# Fitting a minibinder to a cytochrome b5 heme-binding domain

A site lined with nonpolar side chains and edged by polar loops poses a double problem: a binder has to fill the greasy space closely while leaving hydrogen-bonding groups with partners. The target here was such a surface on a cytochrome b5 heme-binding domain-containing protein from Protostomia, and the binder was a helical minibinder of 68 residues.

Target sequence: MASPRKVSFQELSKHASKDDLWLAIDGNVYDMTQYLSGHPGGLAMLKQAGKDATSNFKLVSAHCTVTKYIEDVLDRRFVGELNKEH

Starting binder: SMAVRRAYRLIRRIRELQEKVGDSEELKREIYSLYDELDSVLKEMEKRGLLSEDMLPKAAEVFMFGPQ

The two are predicted to dock like this:
């Protein structure tokens, strides 16, 4: 079965700086480095660098263009699936 | 318009509270109430064609990560 890249917690944790920032949300790993450099406000994302940010991710149900914008931001930056089978 | 100005005020207020919320349940409740208001305003703006590309990143930042 062809599948997306599997990313371990160890590999994820290596990408934990403002210049190399990955995070995981709902089992998906995203490289957010370029987004952060373009959107430096808030810094909430830096607190989740190299971590599973699922519990802190809050996509309140806005059935509007903002939700689609957020989904597009994440989809364009997808790295792989977080390895949960172990 | 009033909807646009209200959306920016809500975004600014949410960001201010997110920076100081810590473990405060009172502030967490206030932030979630403001999310509900902002969601309503954004839906109105979308229906009226007022939701601009300038606002999308600002709204996205406050919605992506809730209070700790």
């Amino acid at each position: 079965m062809a599948s997306p890249r599997k990313v371990s917690f160890q590999e994820l944790s290596k990408h934990a700086s403002k210049d190399d920032l990955w995070l995981a949300i709902d089992g998906n790993v995203y490289d957010m480095t370029q987004y952060l450099s373009g959107h430096p406000g808030g810094l909430a994302m830096l607190k989740q660098a190299g971590k599973d940010a699922t519990s802190n991710f809050k996509l309140v149900s806005a059935h509007c263009t903002v939700t689609k914008y957020i989904e597009d931001v994440l989809d364009r930056r997808f790295v792989g699936e977080l390895n949960k089978e172990h | 318009s009033m909807a646009v100005r209200r959306a920016y005020r809500l975004i600014r207020r949410i960001r201010e509270l997110q920076e100081k919320v810590g473990d405060s349940e009172e502030l967490k409740r206030e932030i979630y109430s403001l999310y509900d208001e902002l969601d309503s305003v954004l839906k109105e703006m979308e229906k009226r064609g007022l939701l601009s590309e300038d606002m999308l990143p600002k709204a996205a930042e406050v919605f992506m990560f809730g209070p700790q």

All structures and binding effects described here were predicted by computation, and none was measured.

At the start, the binder's third helix lay against target V60, V66, Y69 and I70, among others, while binder F65, in the tail beyond it, nestled among target A44, M45, Q48, N56 and F57. Each step was made on the incumbent, the best design so far, and compared with it.

## The second and third helices and the tail

Step 1 made Y35→F in the binder's second helix and was predicted to be harmless. Either ring rested against target V60, suggesting that the hydroxyl contributed little. With nothing gained, the incumbent stayed.

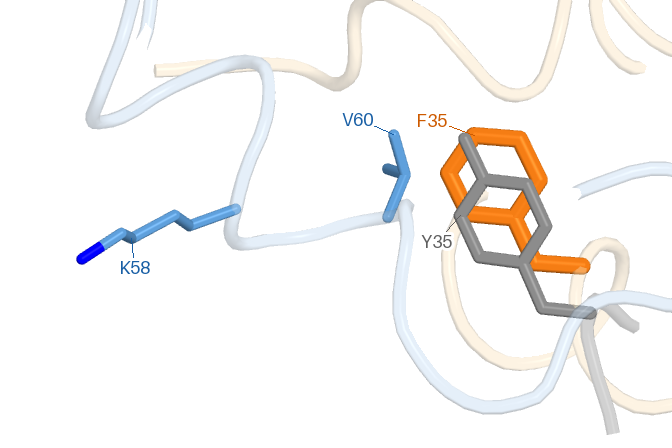
Binder Y35→F near target K58 and V60, with the old side chain in gray, the new one in orange and target residues in blue. These views use one predicted model apiece and draw its polar contacts as dashes; the text follows the consensus of the predictions, so the two can differ.

Step 2 combined E61→Q and F63→A in the third helix with F65→L in the tail, giving a poorer predicted binder that was set aside. Binder E61 had only grazed the target, but F63 had covered target V60 and V66, and F65 had made broad contact. The variant could not be placed reliably. Shrinking two aromatic side chains may have removed too much nonpolar surface, though no single substitution could be blamed.

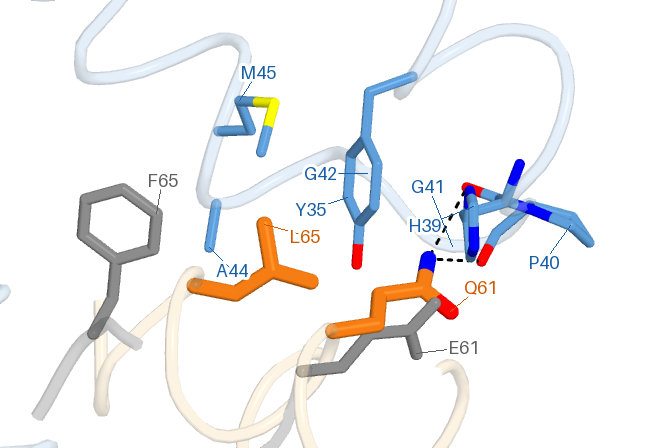
Binder F65→L and E61→Q with target Y35, H39, P40, G41, G42, A44 and M45.

Step 3 brought together Y35→L, A60→D and E61→L. This design was predicted to bind more weakly and was dropped, its position on the target again uncertain. Binder A60 had sat against target Y69 and I70 from the third helix, where burying a carboxylate would plausibly be costly, but the two leucines could also have contributed.

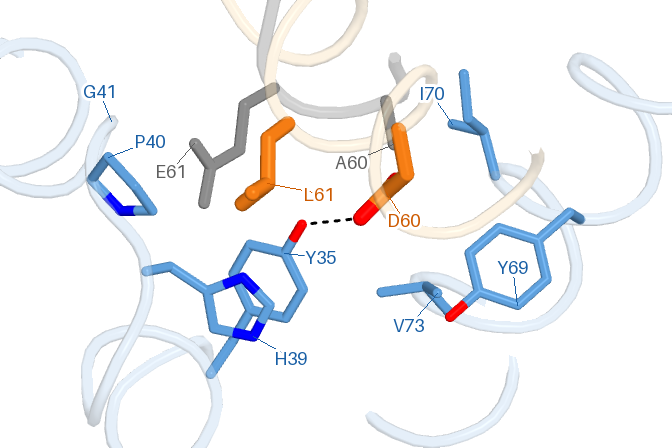
Binder A60→D and E61→L with target Y35, H39, Y69, I70 and V73.

In step 4, Y35→R left predicted binding about the same and was not adopted. Arginine gave up the contact with target V60 without finding a lasting partner, and binder F65 lost touch with target Q48. Neither contact appeared essential in this design.

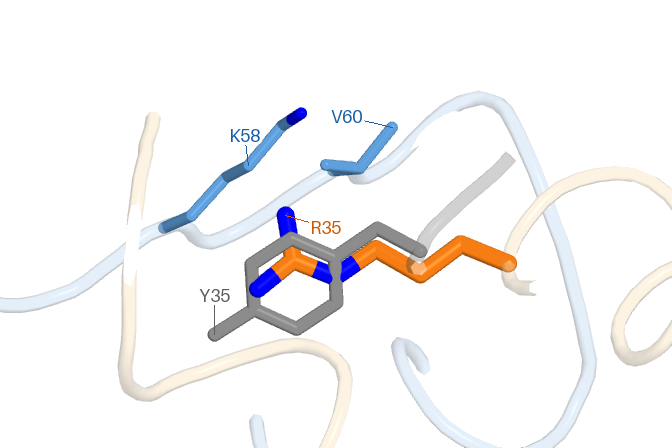
Binder Y35→R near target K58 and V60.

## Around the target's H39 loop

Step 5 placed R15→H in the first helix, with no appreciable effect on predicted binding. Arginine had merely brushed target G41, and histidine made no persistent contact, so there was probably little to lose. R15 remained.

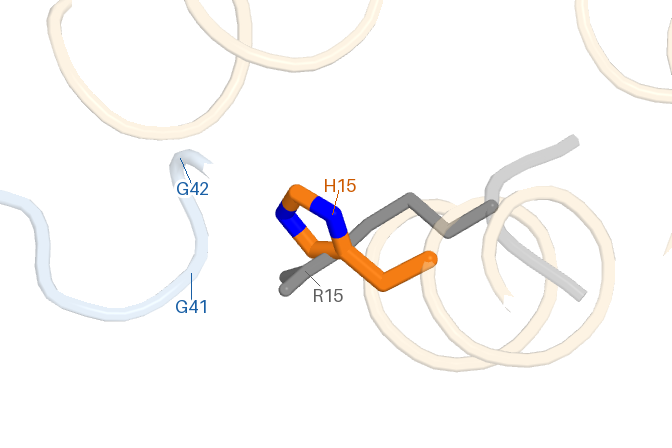
Binder R15→H near target G41 and G42.

Step 6 joined E25→K in the second helix to L56→K and E61→F in the third, and the result was predicted to bind more tightly. Position 25 had no stable contact in either form. K56 kept the leucine's contact with target Y69 but lost that with V66. Where E61 had skimmed target Y35, H39 and G41, F61 settled against all three, as suits a flat ring meeting aromatic side chains and an exposed glycine.

Elsewhere, binder E46 lost its hydrogen bond to target T65, while binder D39 met target C64 and bonded to both the backbone and side chain of T65. The new ring was an attractive explanation, but it was never tested alone. All three substitutions entered the incumbent.

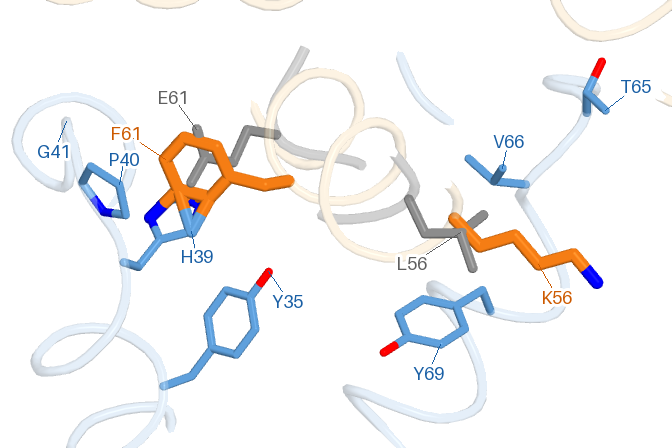
Binder E61→F and L56→K with target Y35, H39, G41, V66 and Y69.

## Along target residues L59 to V66

Step 7, L51→A in the loop between the second and third helices, was predicted to be harmful. The leucine's faint contact with target T65 vanished, as did that of binder K56 with target Y69. L51 may have helped to position the third helix, and it was retained.

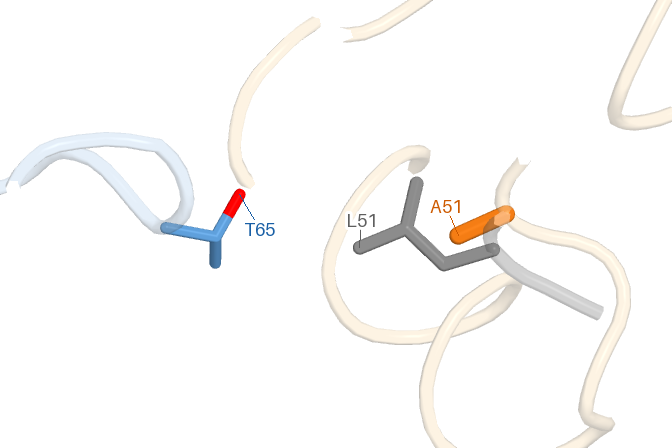
Binder L51→A near target T65.

Step 8 lengthened a second-helix side chain with D39→E and was predicted to destabilize the complex. Glutamate still touched target C64 but lost both hydrogen bonds to T65, and binder Y35 left target V60. Since the charge was unchanged, reach was the likely issue: one more methylene could carry the carboxylate past its partners. D39 stayed.

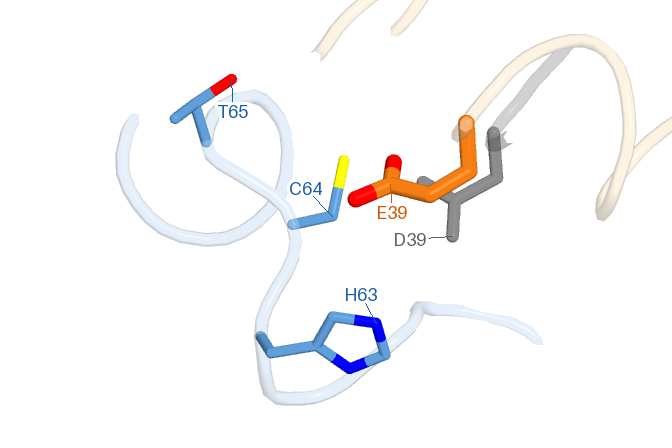
Binder D39→E with target H63, C64 and T65.

With Y32→H, earlier in the same helix, step 9 was expected to be a weaker binder. Tyrosine had leaned on target V60, whereas the histidine variant had no dependable binding arrangement. A smaller, more polar ring may have covered the valine less well, although the modelled contacts could not confirm this. Y32 was kept.

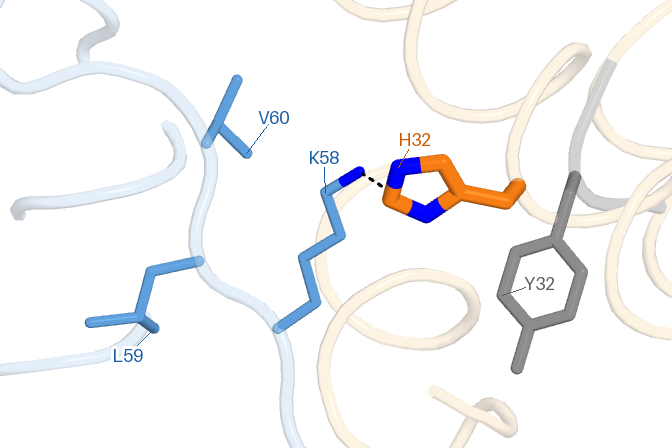
Binder Y32→H near target K58, L59 and V60.

Step 10 tried K43→R, also in the second helix, and was predicted to be harmless but no better. Lysine had only just reached target T65; arginine formed a hydrogen bond to the backbone of target H63. That bond perhaps did little more than replace one to water, and the incumbent stood.

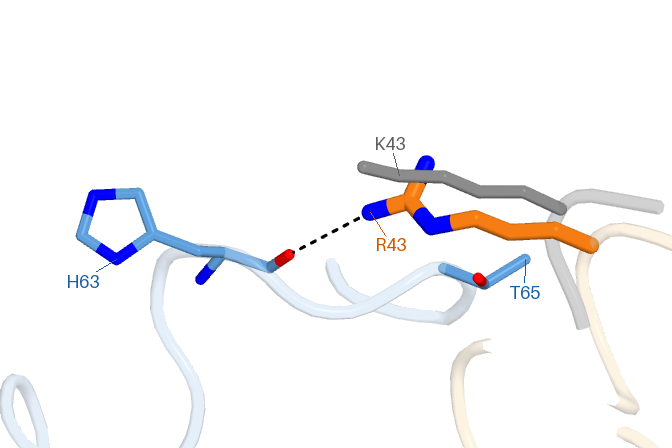
Binder K43→R with target H63 and T65.

In step 11, the neighbouring L42→M produced a poorer predicted binder and was discarded. Both side chains lay against target T65. In the tail, binder Q68 gained packing and a hydrogen bond with target N56, while binder F65 lost target F57. The branched leucine may have held the binder in better register, but the local contacts did not explain the result.

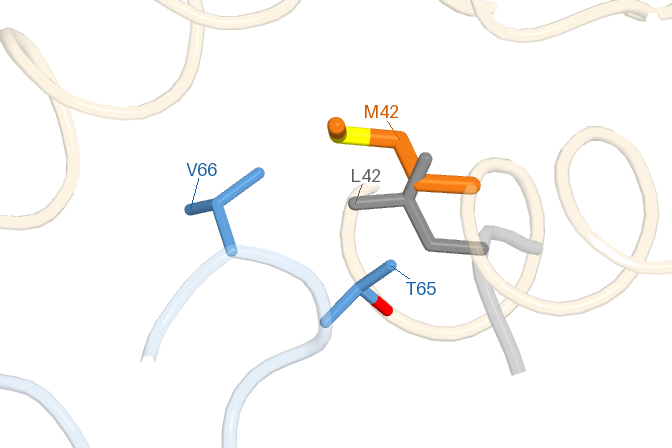
Binder L42→M near target T65 and V66.

Step 12 made F63→M in the third helix and was predicted to bind far more tightly. In the incumbent, phenylalanine had touched target C64 and V66; methionine instead lay against V60 and C64, and the backbone of binder M64 gained a hydrogen bond to target S61. A flexible, unbranched side chain probably fitted this space better than a rigid ring while staying nonpolar. This design became the incumbent.

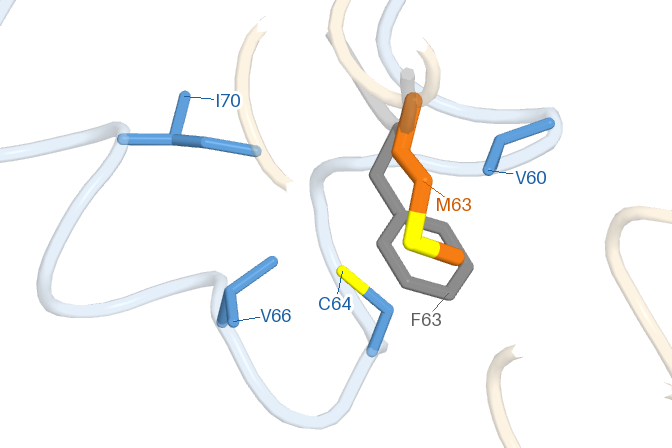
Binder F63→M with target V60, C64, V66 and I70.

## The helix faces toward target H39, V60 and Y69

Step 13 combined L42→F in the second helix with P57→E and F61→H in the third. It was predicted to bind far more weakly and was not kept. F42 touched target V66 instead of T65, and E57 lacked the proline's contact with target Y69. F61 had pressed against target Y35, H39 and G42, but H61 only grazed Y35, H39 and P40.

Binder Y32 lost target V60, A60 lost target I70, and M64 lost its bond to target S61. New contacts, including a salt bridge from binder E46 to target K68, evidently did not compensate. The pattern suggested a shifted interface without singling out a cause.

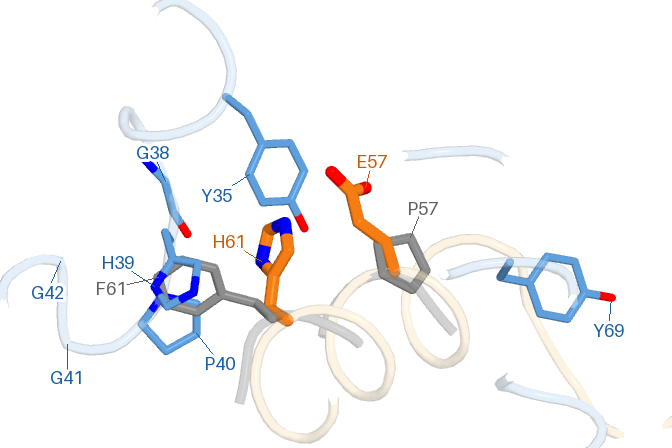
Binder F61→H and P57→E with target Y35, H39, P40, G42 and Y69.

Step 14 made P57→E alone, which was predicted to stabilize the complex. Glutamate preserved the contact with target Y69 and added a hydrogen bond to target H39, something proline's side chain cannot do. Binder E19, in the first helix, also came against target G41 and bonded to the backbone of G42 and L43. E57 joined the incumbent. By inference, the loss in step 13 came from L42→F, F61→H or the combination.

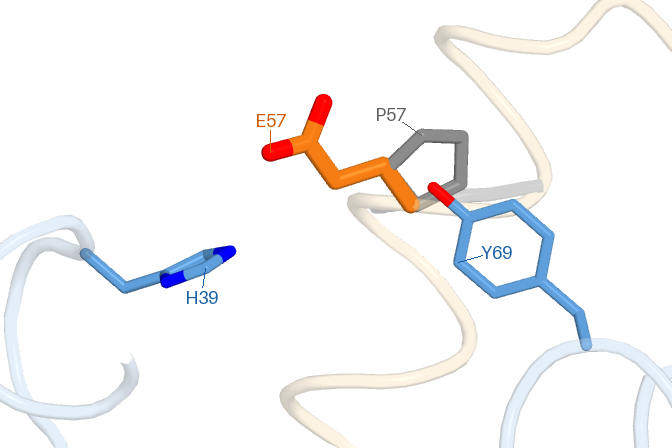
Binder P57→E with target H39 and Y69.

Step 15 repeated Y35→F on this incumbent, and predicted binding was essentially unchanged. Both rings again touched target V60, so the hydroxyl still seemed dispensable. Y35 was left in place.

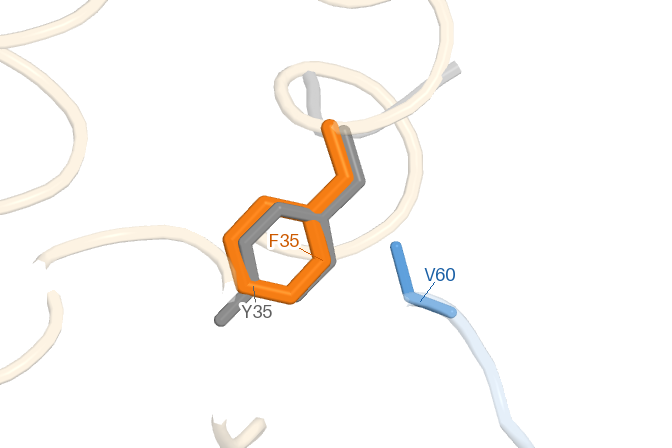
Binder Y35→F beside target V60.

## The tail beside target N56

Step 16 introduced G66→L in the tail and was expected to be a much weaker binder. The backbone hydrogen bond to target N56 survived, joined by one between the two backbones. Binder R15 and E57 gained packing with target G41 and H39, respectively, but binder E19 lost all its contacts with target G41, G42 and L43. Glycine's small size or backbone freedom may have let the tail sit without displacing the rest of the binder. G66 stayed.

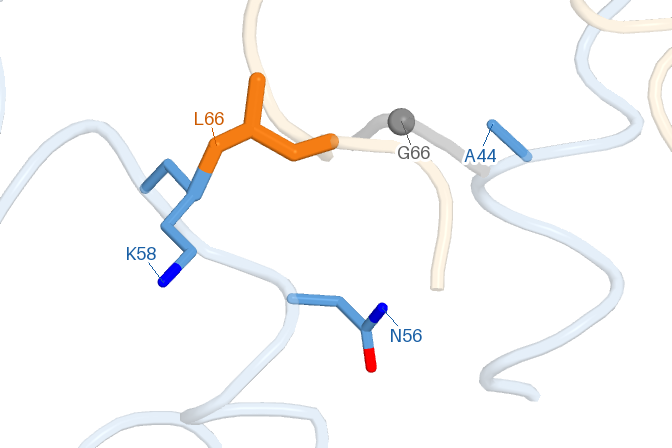
Binder G66→L with target A44, N56 and K58.

## The resulting complex

The best design was that of step 14, carrying E25→K, L56→K, P57→E, E61→F and F63→M. It was a far better predicted binder than the starting design, and its interface was modelled with confidence.

Final binder: SMAVRRAYRLIRRIRELQEKVGDSKELKREIYSLYDELDSVLKEMEKRGLLSEDMKEKAAFVMMFGPQ

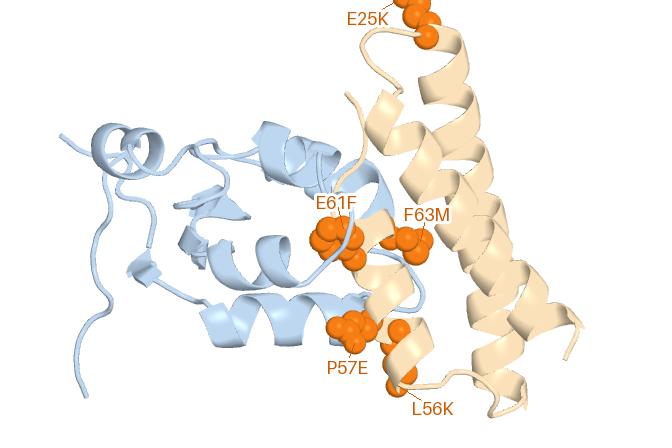
The whole final complex, with the target in pale blue, the binder in pale orange and side chains that differ from the start as orange spheres.

## What the target asked of a binder

The predictions favored a nonpolar core supplied by the third helix and tail. Methionine at binder position 63, against target V60 and C64, gave the largest gain from a single substitution. Around it, A60 met target Y69 and I70, F61 covered target Y35 and the H39 loop, M64 reached target M32, Y35, F57 and I70, and F65 lay in a pocket including target L23, I25, M45 and F57. Support for these four came from contacts and, for all but M64, from combined substitutions, so their individual worth remained uncertain.

At the edges, the predictions favored carboxylates of suitable reach: a short aspartate at binder position 39 for target T65, and glutamate at 57 for target H39, accompanied by E19 bonding to the backbone of target G42 and L43. They also favored keeping binder Y32, L42, L51 and G66, whereas positions 15, 35 and 43 tolerated the single substitutions tried.

The changes to avoid, by these predictions, were leucine in place of G66, a longer acid at 39, histidine at 32, methionine at 42 and alanine at 51, along with combinations that shrank the core or made it more polar.